A lone tryptophan marks one end of the long, helical binding site on the target, a WXG100 family type VII secretion protein from Priestia.

Target sequence: MIDEKKLEKYKRELEDLDTLSTKLDSFISNLRAEQLLVKNKVEELTTWKSANAKDAFQQEMESYFDTFTKKIDALEKAEKEVKHAKTKVKHMMMLEEIPTGPKW

Starting design, an 85-residue minibinder with two helices: NEEEEEEEEEEEDEEEKEAERRLKKAIKRIRRLMKKIEDNIKKLRKLLKEKDYKGAAEVILQILEAVKEFLDINREIIRILAILQ

Computed backbone of the complex, before any changes:
């Protein structure tokens, strides 16, 4: 027997997870594109007015790139968790659609 | 004129000092944003484990706001670099 209430709940969960996955893909893509833009701009700088400004800035930018990369990696891990949850909900929906009455 | 030349040098020093202040401020904002994003990613992962997908969606909106601010800060940094270069 198919439980329509439970199936409707899984359908809503799947829609929410699709939205999450789409938002995370967009966020990660935007972050990677921006990281590349800033990295390229920093690499284009060849002449500095002040040696102190150059040294201080390069140290801060190196730390920024390292921190930024770690945050992108963490978001990718969260996206993998969302995709895994989507697969699990799809599996539960398939199991719920299998008749359990007289039968099998 | 010696007085005028001294005032012009002070203006150039002040412009460079202001650009350095803006850069330090921008980097401080980035650090604060990275902390906010990290905290929200932890919340997101906890909500996913609890199967609270509506709560997870709300946390993603908070991350989006932080990403938008981050993009604004990157534009500011590029402008500051042009002044200091």
């Amino acid at each position: 027997m198919i439980d329509e209430k439970k199936l409707e709940k899984y359908k809503r969960e799947l829609e929410d997870l699709d939205t999450l996955s789409t938002k995370l893909d967009s966020f990660i893509s935007n972050l990677r594109a921006e990281q590349l833009l800033v990295k390229n701009k920093v690499e284009e700088l060849t002449t500095w007015k002040s040696a102190n400004a150059k040294d201080a800035f390069q140290q801060e930018m190196e730390s920024y790139f390292d921190t930024f990369t770690k945050k992108i990696d963490a978001l990718e891990k969260a996206e993998k968790e969302v995709k895994h949850a989507k697969t699990k909900v799809k599996h539960m929906m398939m199991l719920e659609e299998i008749p359990t009455g007289p039968k099998w | 004129n010696e007085e005028e030349e001294e005032e012009e040098e002070e203006e150039e020093d002040e412009e460079e000092k202001e650009a350095e202040r803006r850069l330090k401020k921008a980097i401080k904002r980035i650090r604060r944003l990275m902390k906010k994003i990290e905290d929200n990613i932890k919340k997101l992962r906890k909500l996913l484990k609890e199967k609270d997908y509506k709560g997870a969606a709300e946390v993603i909106l908070q991350i989006l706001e932080a990403v938008k601010e981050f993009l604004d800060i990157n534009r500011e940094i590029i402008r500051i670099l042009a002044i200091l270069q």

All structures here, and all verdicts on binding, come from computation rather than experiment. Replacements are always in the binder, and the residues they contact belong to the target.

## Position 53

Problem: Binder Tyr53, in helix 2, rests against target Glu13, Leu17 and Ala85. What does Y53F do to the starting design?

Solution: Predicted binding is about the same, and the mutant is set aside. Phe53 keeps those partners and adds Val89 and Met92, so the hydroxyl seems dispensable.

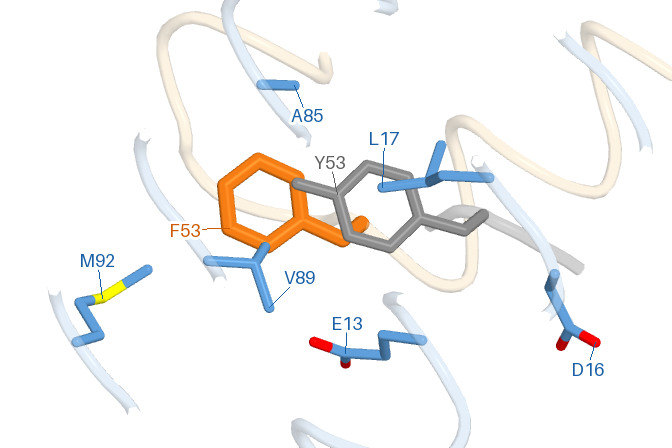
Y53F, with the old side chain gray, the new one orange, and target residues including Glu13, Leu17 and Ala85 blue. The close-ups each come from a single predicted structure, whose polar contacts are dashed; a bond that most other predictions lack is treated as absent in the text.

## Positions 16 and 77

Problem: Binder Glu16 (helix 1) and Ile77 (helix 2) have no steady partners. What follows from E16F with I77M?

Solution: Predicted affinity holds level, so neither is kept. Phe16 reaches Lys49 and Ala53, and Met77 meets Met61 and Tyr64, without evident benefit.

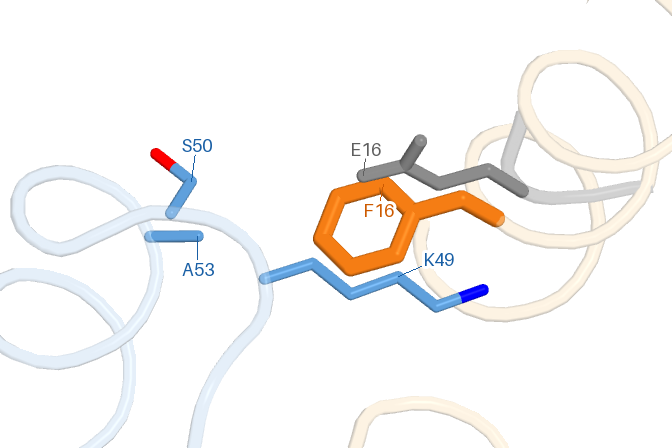
E16F beside target Lys49, Ser50 and Ala53.

## Positions 38, 53 and 57

Problem: Binder Glu38 (helix 1) pairs with Lys71, Tyr53 touches Glu13, Leu17 and Ala85, and Ala57 (helix 2) grazes Leu20. How do E38Q, Y53H and A57I fare together?

Solution: Predicted binding is essentially unchanged, and the start stays. Gln38 trades the salt bridge for a hydrogen bond, His53 retains only Glu13, and Ile57 covers Asp16 and Leu20. Gains and losses may cancel.

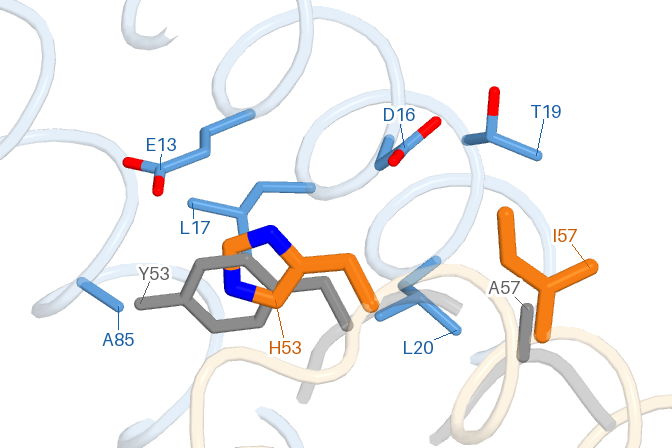
Y53H and A57I near target Glu13, Asp16, Leu17 and Leu20.

## Positions 53, 77 and 85

Problem: Binder Tyr53 lies on the Leu17 patch, Ile77 lacks a steady contact, and terminal Gln85 touches Leu45. What about Y53R, I77W and Q85D?

Solution: Predicted affinity falls sharply, and the mutant is dropped. It cannot be placed reliably on the target, so contacts cannot explain the loss.

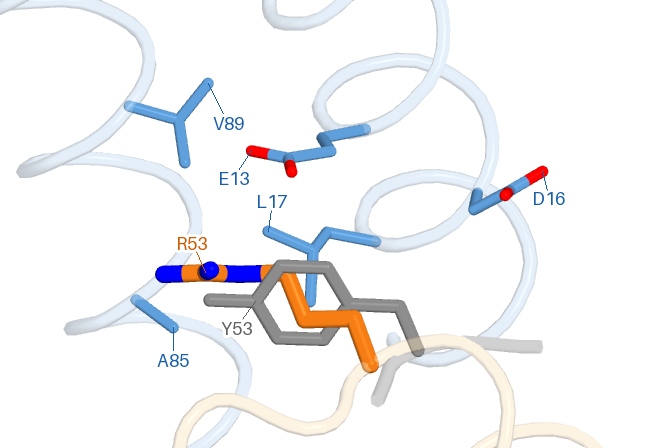
Y53R with target Glu13, Leu17, Ala85 and Val89.

## Positions 38 and 71

Problem: Binder Glu38 forms a salt bridge with target Lys71, and binder Leu71 (helix 2) touches Glu34. What do E38L and L71F bring?

Solution: The pair is computed to be neutral and is not kept. Leu38 still leans on Lys71, and Phe71 adds Asn30. The salt bridge may matter little, or new contacts may offset its loss.

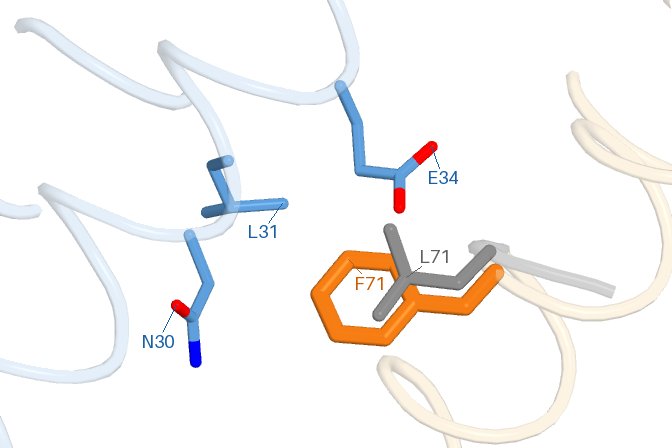
L71F beside target Asn30, Leu31 and Glu34.

## Positions 34 and 57

Problem: Binder Met34 (helix 1) sits against Thr67, Phe68 and Lys71, while Ala57 scarcely reaches Leu20. What happens with M34F and A57I?

Solution: The modelled interface improves, and this mutant becomes the running best. Phe34 adds Tyr64 to methionine's partners, and Ile57 settles onto Asp16 and Leu20. Both plausibly bury more nonpolar surface, though neither is tested alone.

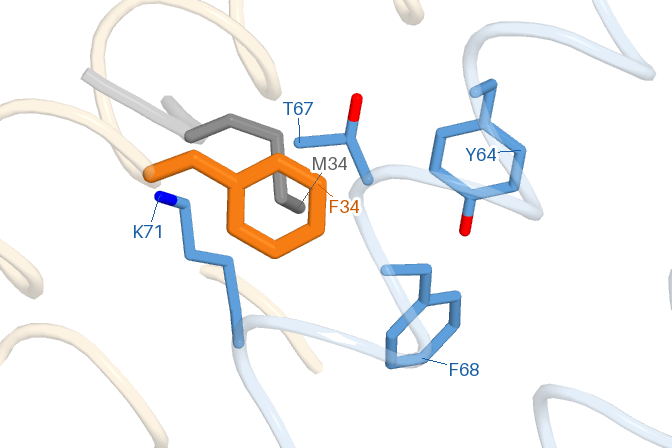
M34F among target Tyr64, Thr67, Phe68 and Lys71.

## Positions 20 and 27

Problem: In helix 1, binder Glu20 now touches Phe57, and Ile27 touches Met61. How do E20W and I27Y compare?

Solution: The mutant is expected to be a weaker binder and is discarded. Trp20 adds Trp48 and Tyr27 shifts to Tyr64, but binder Phe34, Glu38 and Val67 each lose a contact. The bulky rings may disturb the wider fit.

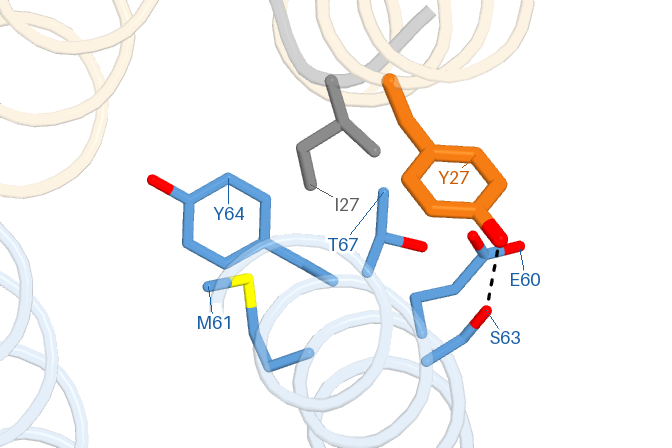
I27Y near target Glu60, Met61 and Tyr64.

## Positions 16 and 53

Problem: Binder Glu16 has no steady partner, while Tyr53 contacts Glu13, Ala85 and Val89. What comes of E16S with Y53E?

Solution: Predicted binding is far weaker, so the running best stands. No dependable bound structure emerges. A carboxylate near target Glu13 and Asp16 could be repelled, but that is conjecture.

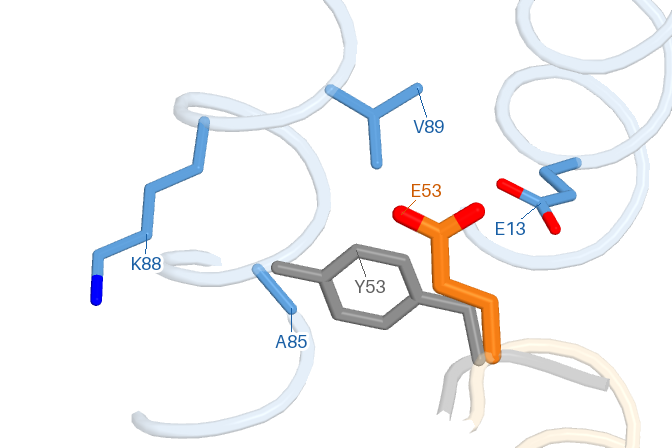
Y53E, overlaid on the earlier design's pose, with target Glu13, Ala85, Lys88 and Val89.

## Positions 44, 64 and 71

Problem: Binder Leu44 (helix 1) touches Val82; Leu64 (helix 2) touches Lys23, Leu24 and Phe27; and Leu71 touches Asn30, Leu31 and Glu34. What do L44Y, L64V and L71N do?

Solution: The set is computed to be unfavorable and is dropped. Tyr44 gains Leu20 and Ala78, but Val64 loses steady contact and Asn71 keeps only Glu34. Lost packing or crowding by tyrosine could be responsible.

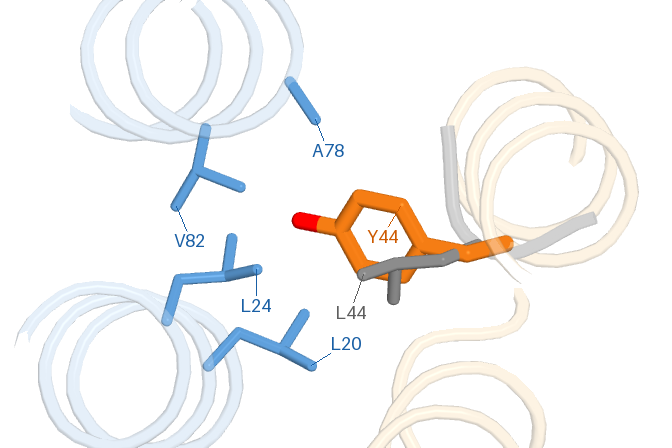
L44Y, with the old binder overlaid on the new pose, near target Leu20, Leu24, Ala78 and Val82.

## Positions 41, 45 and 48

Problem: Along helix 1, binder Ile41 meets Ala74 and Leu75, Arg45 forms a salt bridge with Glu81, and Leu48 meets Glu81 and Val82. What about I41F, R45H and L48F?

Solution: Predicted affinity falls, and none is kept. Both phenylalanines retain the old partners, with Phe48 adding Ala85, but His45 lets go of Glu81. The missing bridge and the added bulk are both possible causes.

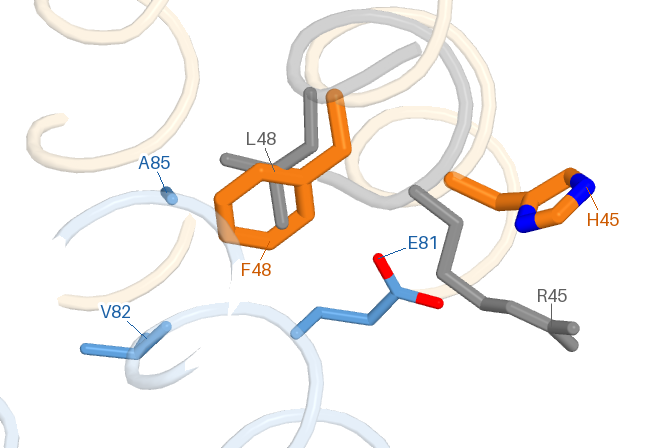
L48F and R45H beside target Glu81, Val82 and Ala85.

## Position 41

Problem: With binder Ile41 resting on Ala74 and Leu75, what does I41F do alone?

Solution: The modelled interface deteriorates, so isoleucine stays. Phe41 contacts Leu75 and Ala78 and leaves Ala74, suggesting that a ring fits this spot less well.

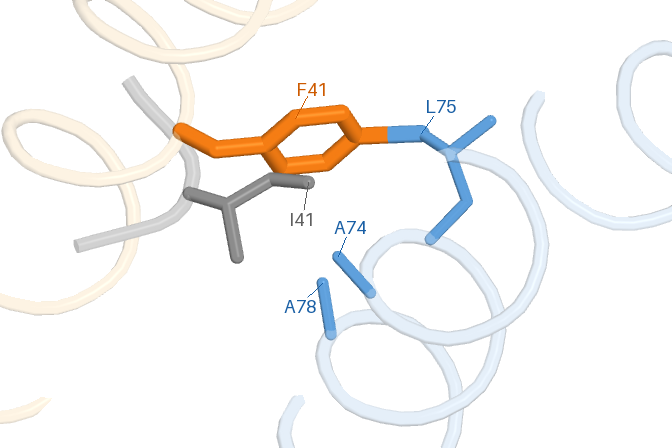
I41F against target Ala74, Leu75 and Ala78.

## Position 48

Problem: Binder Leu48 lies against Glu81 and Val82. How does L48R fare?

Solution: Predicted binding is weaker, and leucine remains. Arg48 touches the same pair without forming a salt bridge, so it probably brings an uncompensated charge beside the nonpolar valine.

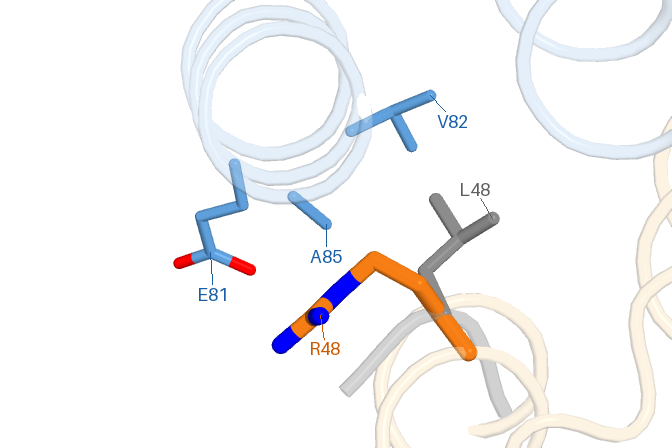
L48R, with the old binder overlaid on the new pose, near target Glu81, Val82 and Ala85.

## Positions 20 and 44

Problem: Binder Glu20 contacts Phe57, and Leu44 contacts Val82. What follows from E20D with L44I?

Solution: Predicted affinity is about level, and the mutant is set aside. Neither new side chain holds a steady contact, which suggests that the old contacts contribute little.

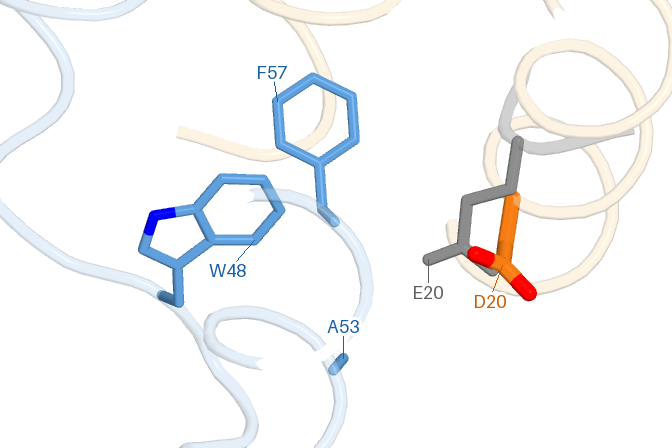
E20D near target Trp48, Ala53 and Phe57.

## Position 85

Problem: At the binder's tip, Gln85 now hydrogen-bonds to Glu44. What does Q85L change?

Solution: It is computed to be neutral and is not adopted. Leu85 lies against Lys41, Glu44 and Leu45, perhaps an even trade of a hydrogen bond for nonpolar contact.

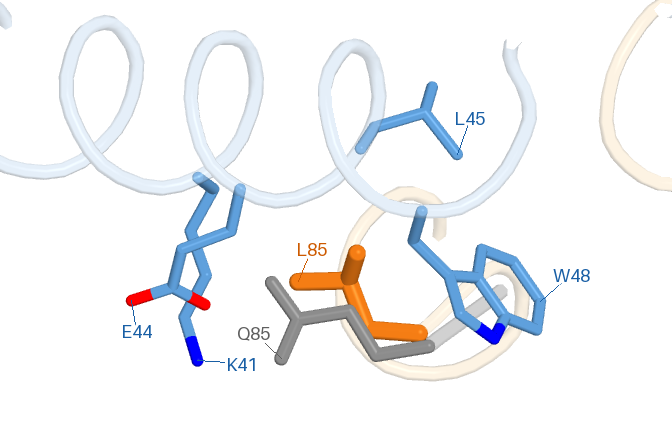
Q85L with target Lys41, Glu44, Leu45 and Trp48.

## Position 60

Problem: Binder Ile60, in helix 2, presses on Leu20, Leu24 and Val82. What is the effect of I60A?

Solution: Predicted affinity rises, giving a new running best. Ala60 only brushes Leu20, Lys23 and Phe27, yet contacts appear elsewhere, including binder Leu44 with target Leu24. A smaller side chain may let the helices seat more comfortably.

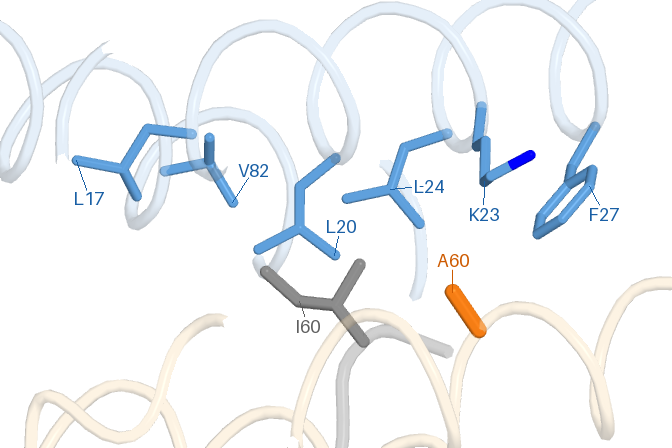
I60A among target Leu20, Lys23, Leu24, Phe27 and Val82.

## Positions 53, 61 and 64

Problem: In helix 2, binder Tyr53 touches Glu13 and Leu17, Leu61 grazes Lys23, and Leu64 rests on Phe27. What do Y53F, L61N and L64G do together?

Solution: The mutant is expected to be a much stronger binder and becomes the running best. Phe53 adds Asp16, Asn61 hydrogen-bonds to Lys23, and Gly64 hardly meets Phe27. A polar partner for the lysine and room for the target's ring may both help. Y53F alone is neutral in the starting design, and no single replacement can be credited here.

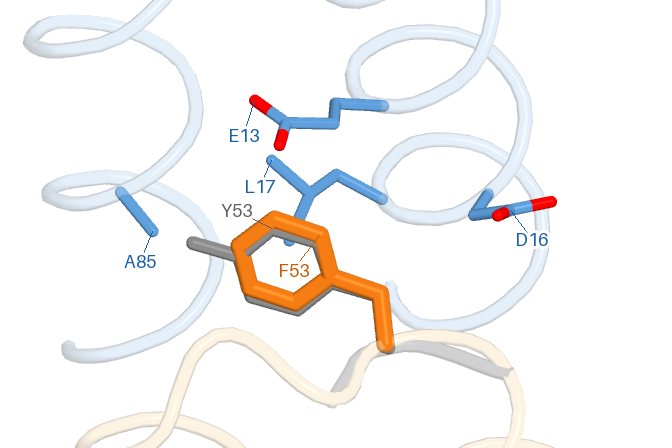
Y53F beside target Glu13, Asp16, Leu17 and Ala85.

## Positions 81 and 82

Problem: Late in helix 2, binder Leu81 contacts Lys41 and Leu45, while Ala82 skims Lys41. What about L81I with A82E?

Solution: Predicted binding is little changed, so neither is kept. Ile81 holds the same partners, and Glu82 forms a salt bridge with Lys41, whose benefit may be offset by the cost of shedding water.

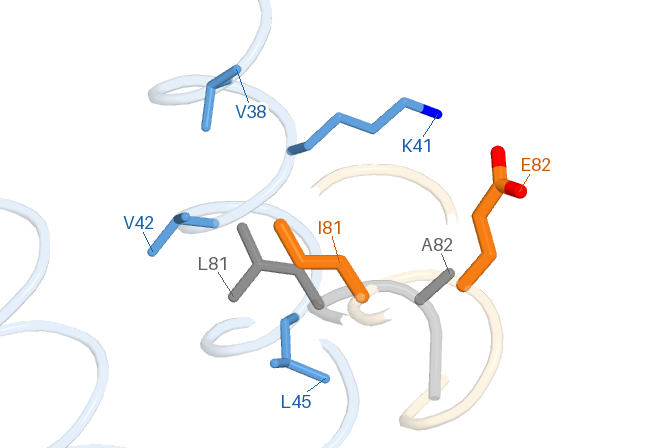
L81I and A82E near target Val38, Lys41, Val42 and Leu45.

## Position 38

Problem: Binder Glu38 pairs its charge with target Lys71. How does E38D compare?

Solution: Predicted affinity holds steady, and glutamate stays. Asp38 preserves the salt bridge, probably because the flexible lysine accommodates a shorter partner.

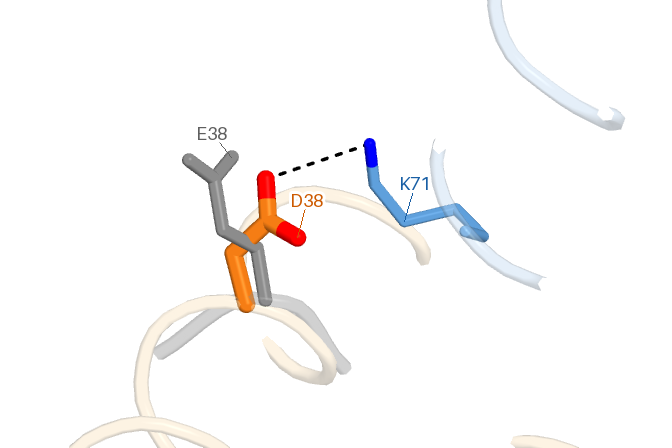
E38D beside target Lys71.

## Position 17

Problem: Binder Lys17, in helix 1, makes no lasting target contact. What does the charge reversal K17E do?

Solution: It is computed to be neutral and is left out. Glu17 also finds no partner, consistent with a position outside the interface.

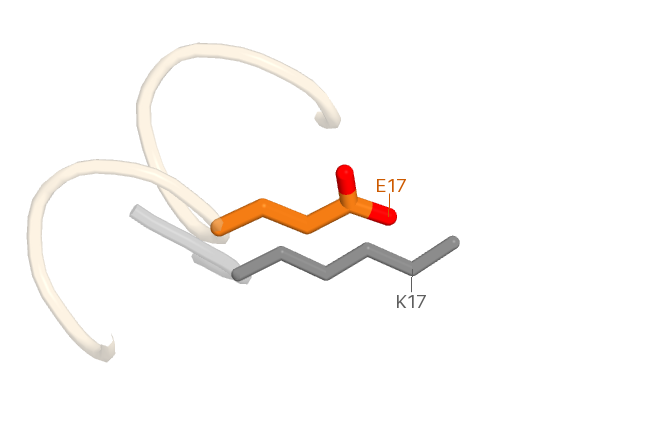
K17E, with no target residue close enough to be drawn.

## What this target wants

The overall best design carries M34F, Y53F, A57I, I60A, L61N and L64G, and its predicted binding is far stronger than that of the start.

Final sequence: NEEEEEEEEEEEDEEEKEAERRLKKAIKRIRRLFKKIEDNIKKLRKLLKEKDFKGAIEVANQIGEAVKEFLDINREIIRILAILQ

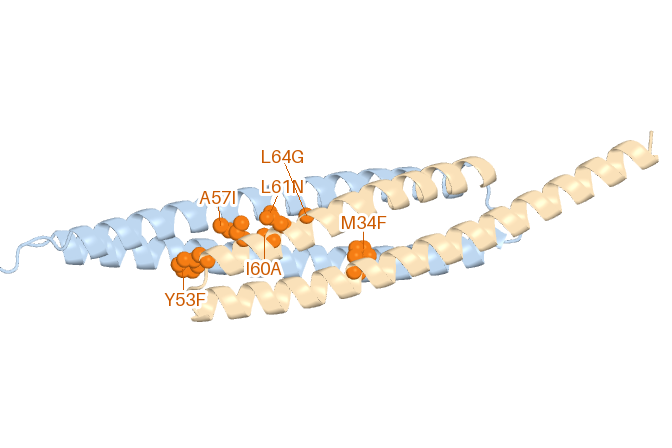
The final complex, with the target pale blue, the binder pale orange, and side chains that differ from the start as orange spheres.

The predictions favor a long nonpolar face with polar partners along its edges. At its center, binder Phe34 and Phe70 meet target Tyr64 and Phe68. Binder Ile41 and Leu48 supply aliphatic packing against Leu75 and Val82, while Phe53 and Ile57 cover target Leu17 and Leu20. Near target Leu24 and Phe27, the favored design leaves room, with alanine at binder position 60 and, as part of a combined change, glycine at 64.

Along the edges, binder Arg31, Glu38, Arg45 and Lys54 pair with target Glu60, Lys71, Glu81 and Asp16, respectively, although position 38 appears tolerant. Binder Asn61 hydrogen-bonds to Lys23, and binder Asn74 to Glu34 and Tyr64.

The predictions disfavor phenylalanine at binder position 41 and arginine at 48. Less directly, the combined mutants argue against a charge at 53 and large rings at 20 and 27 together. Extra contacts at binder positions 16, 77, 82 and 85 bring no clear computed gain, so fit appears to matter more than simply adding contact.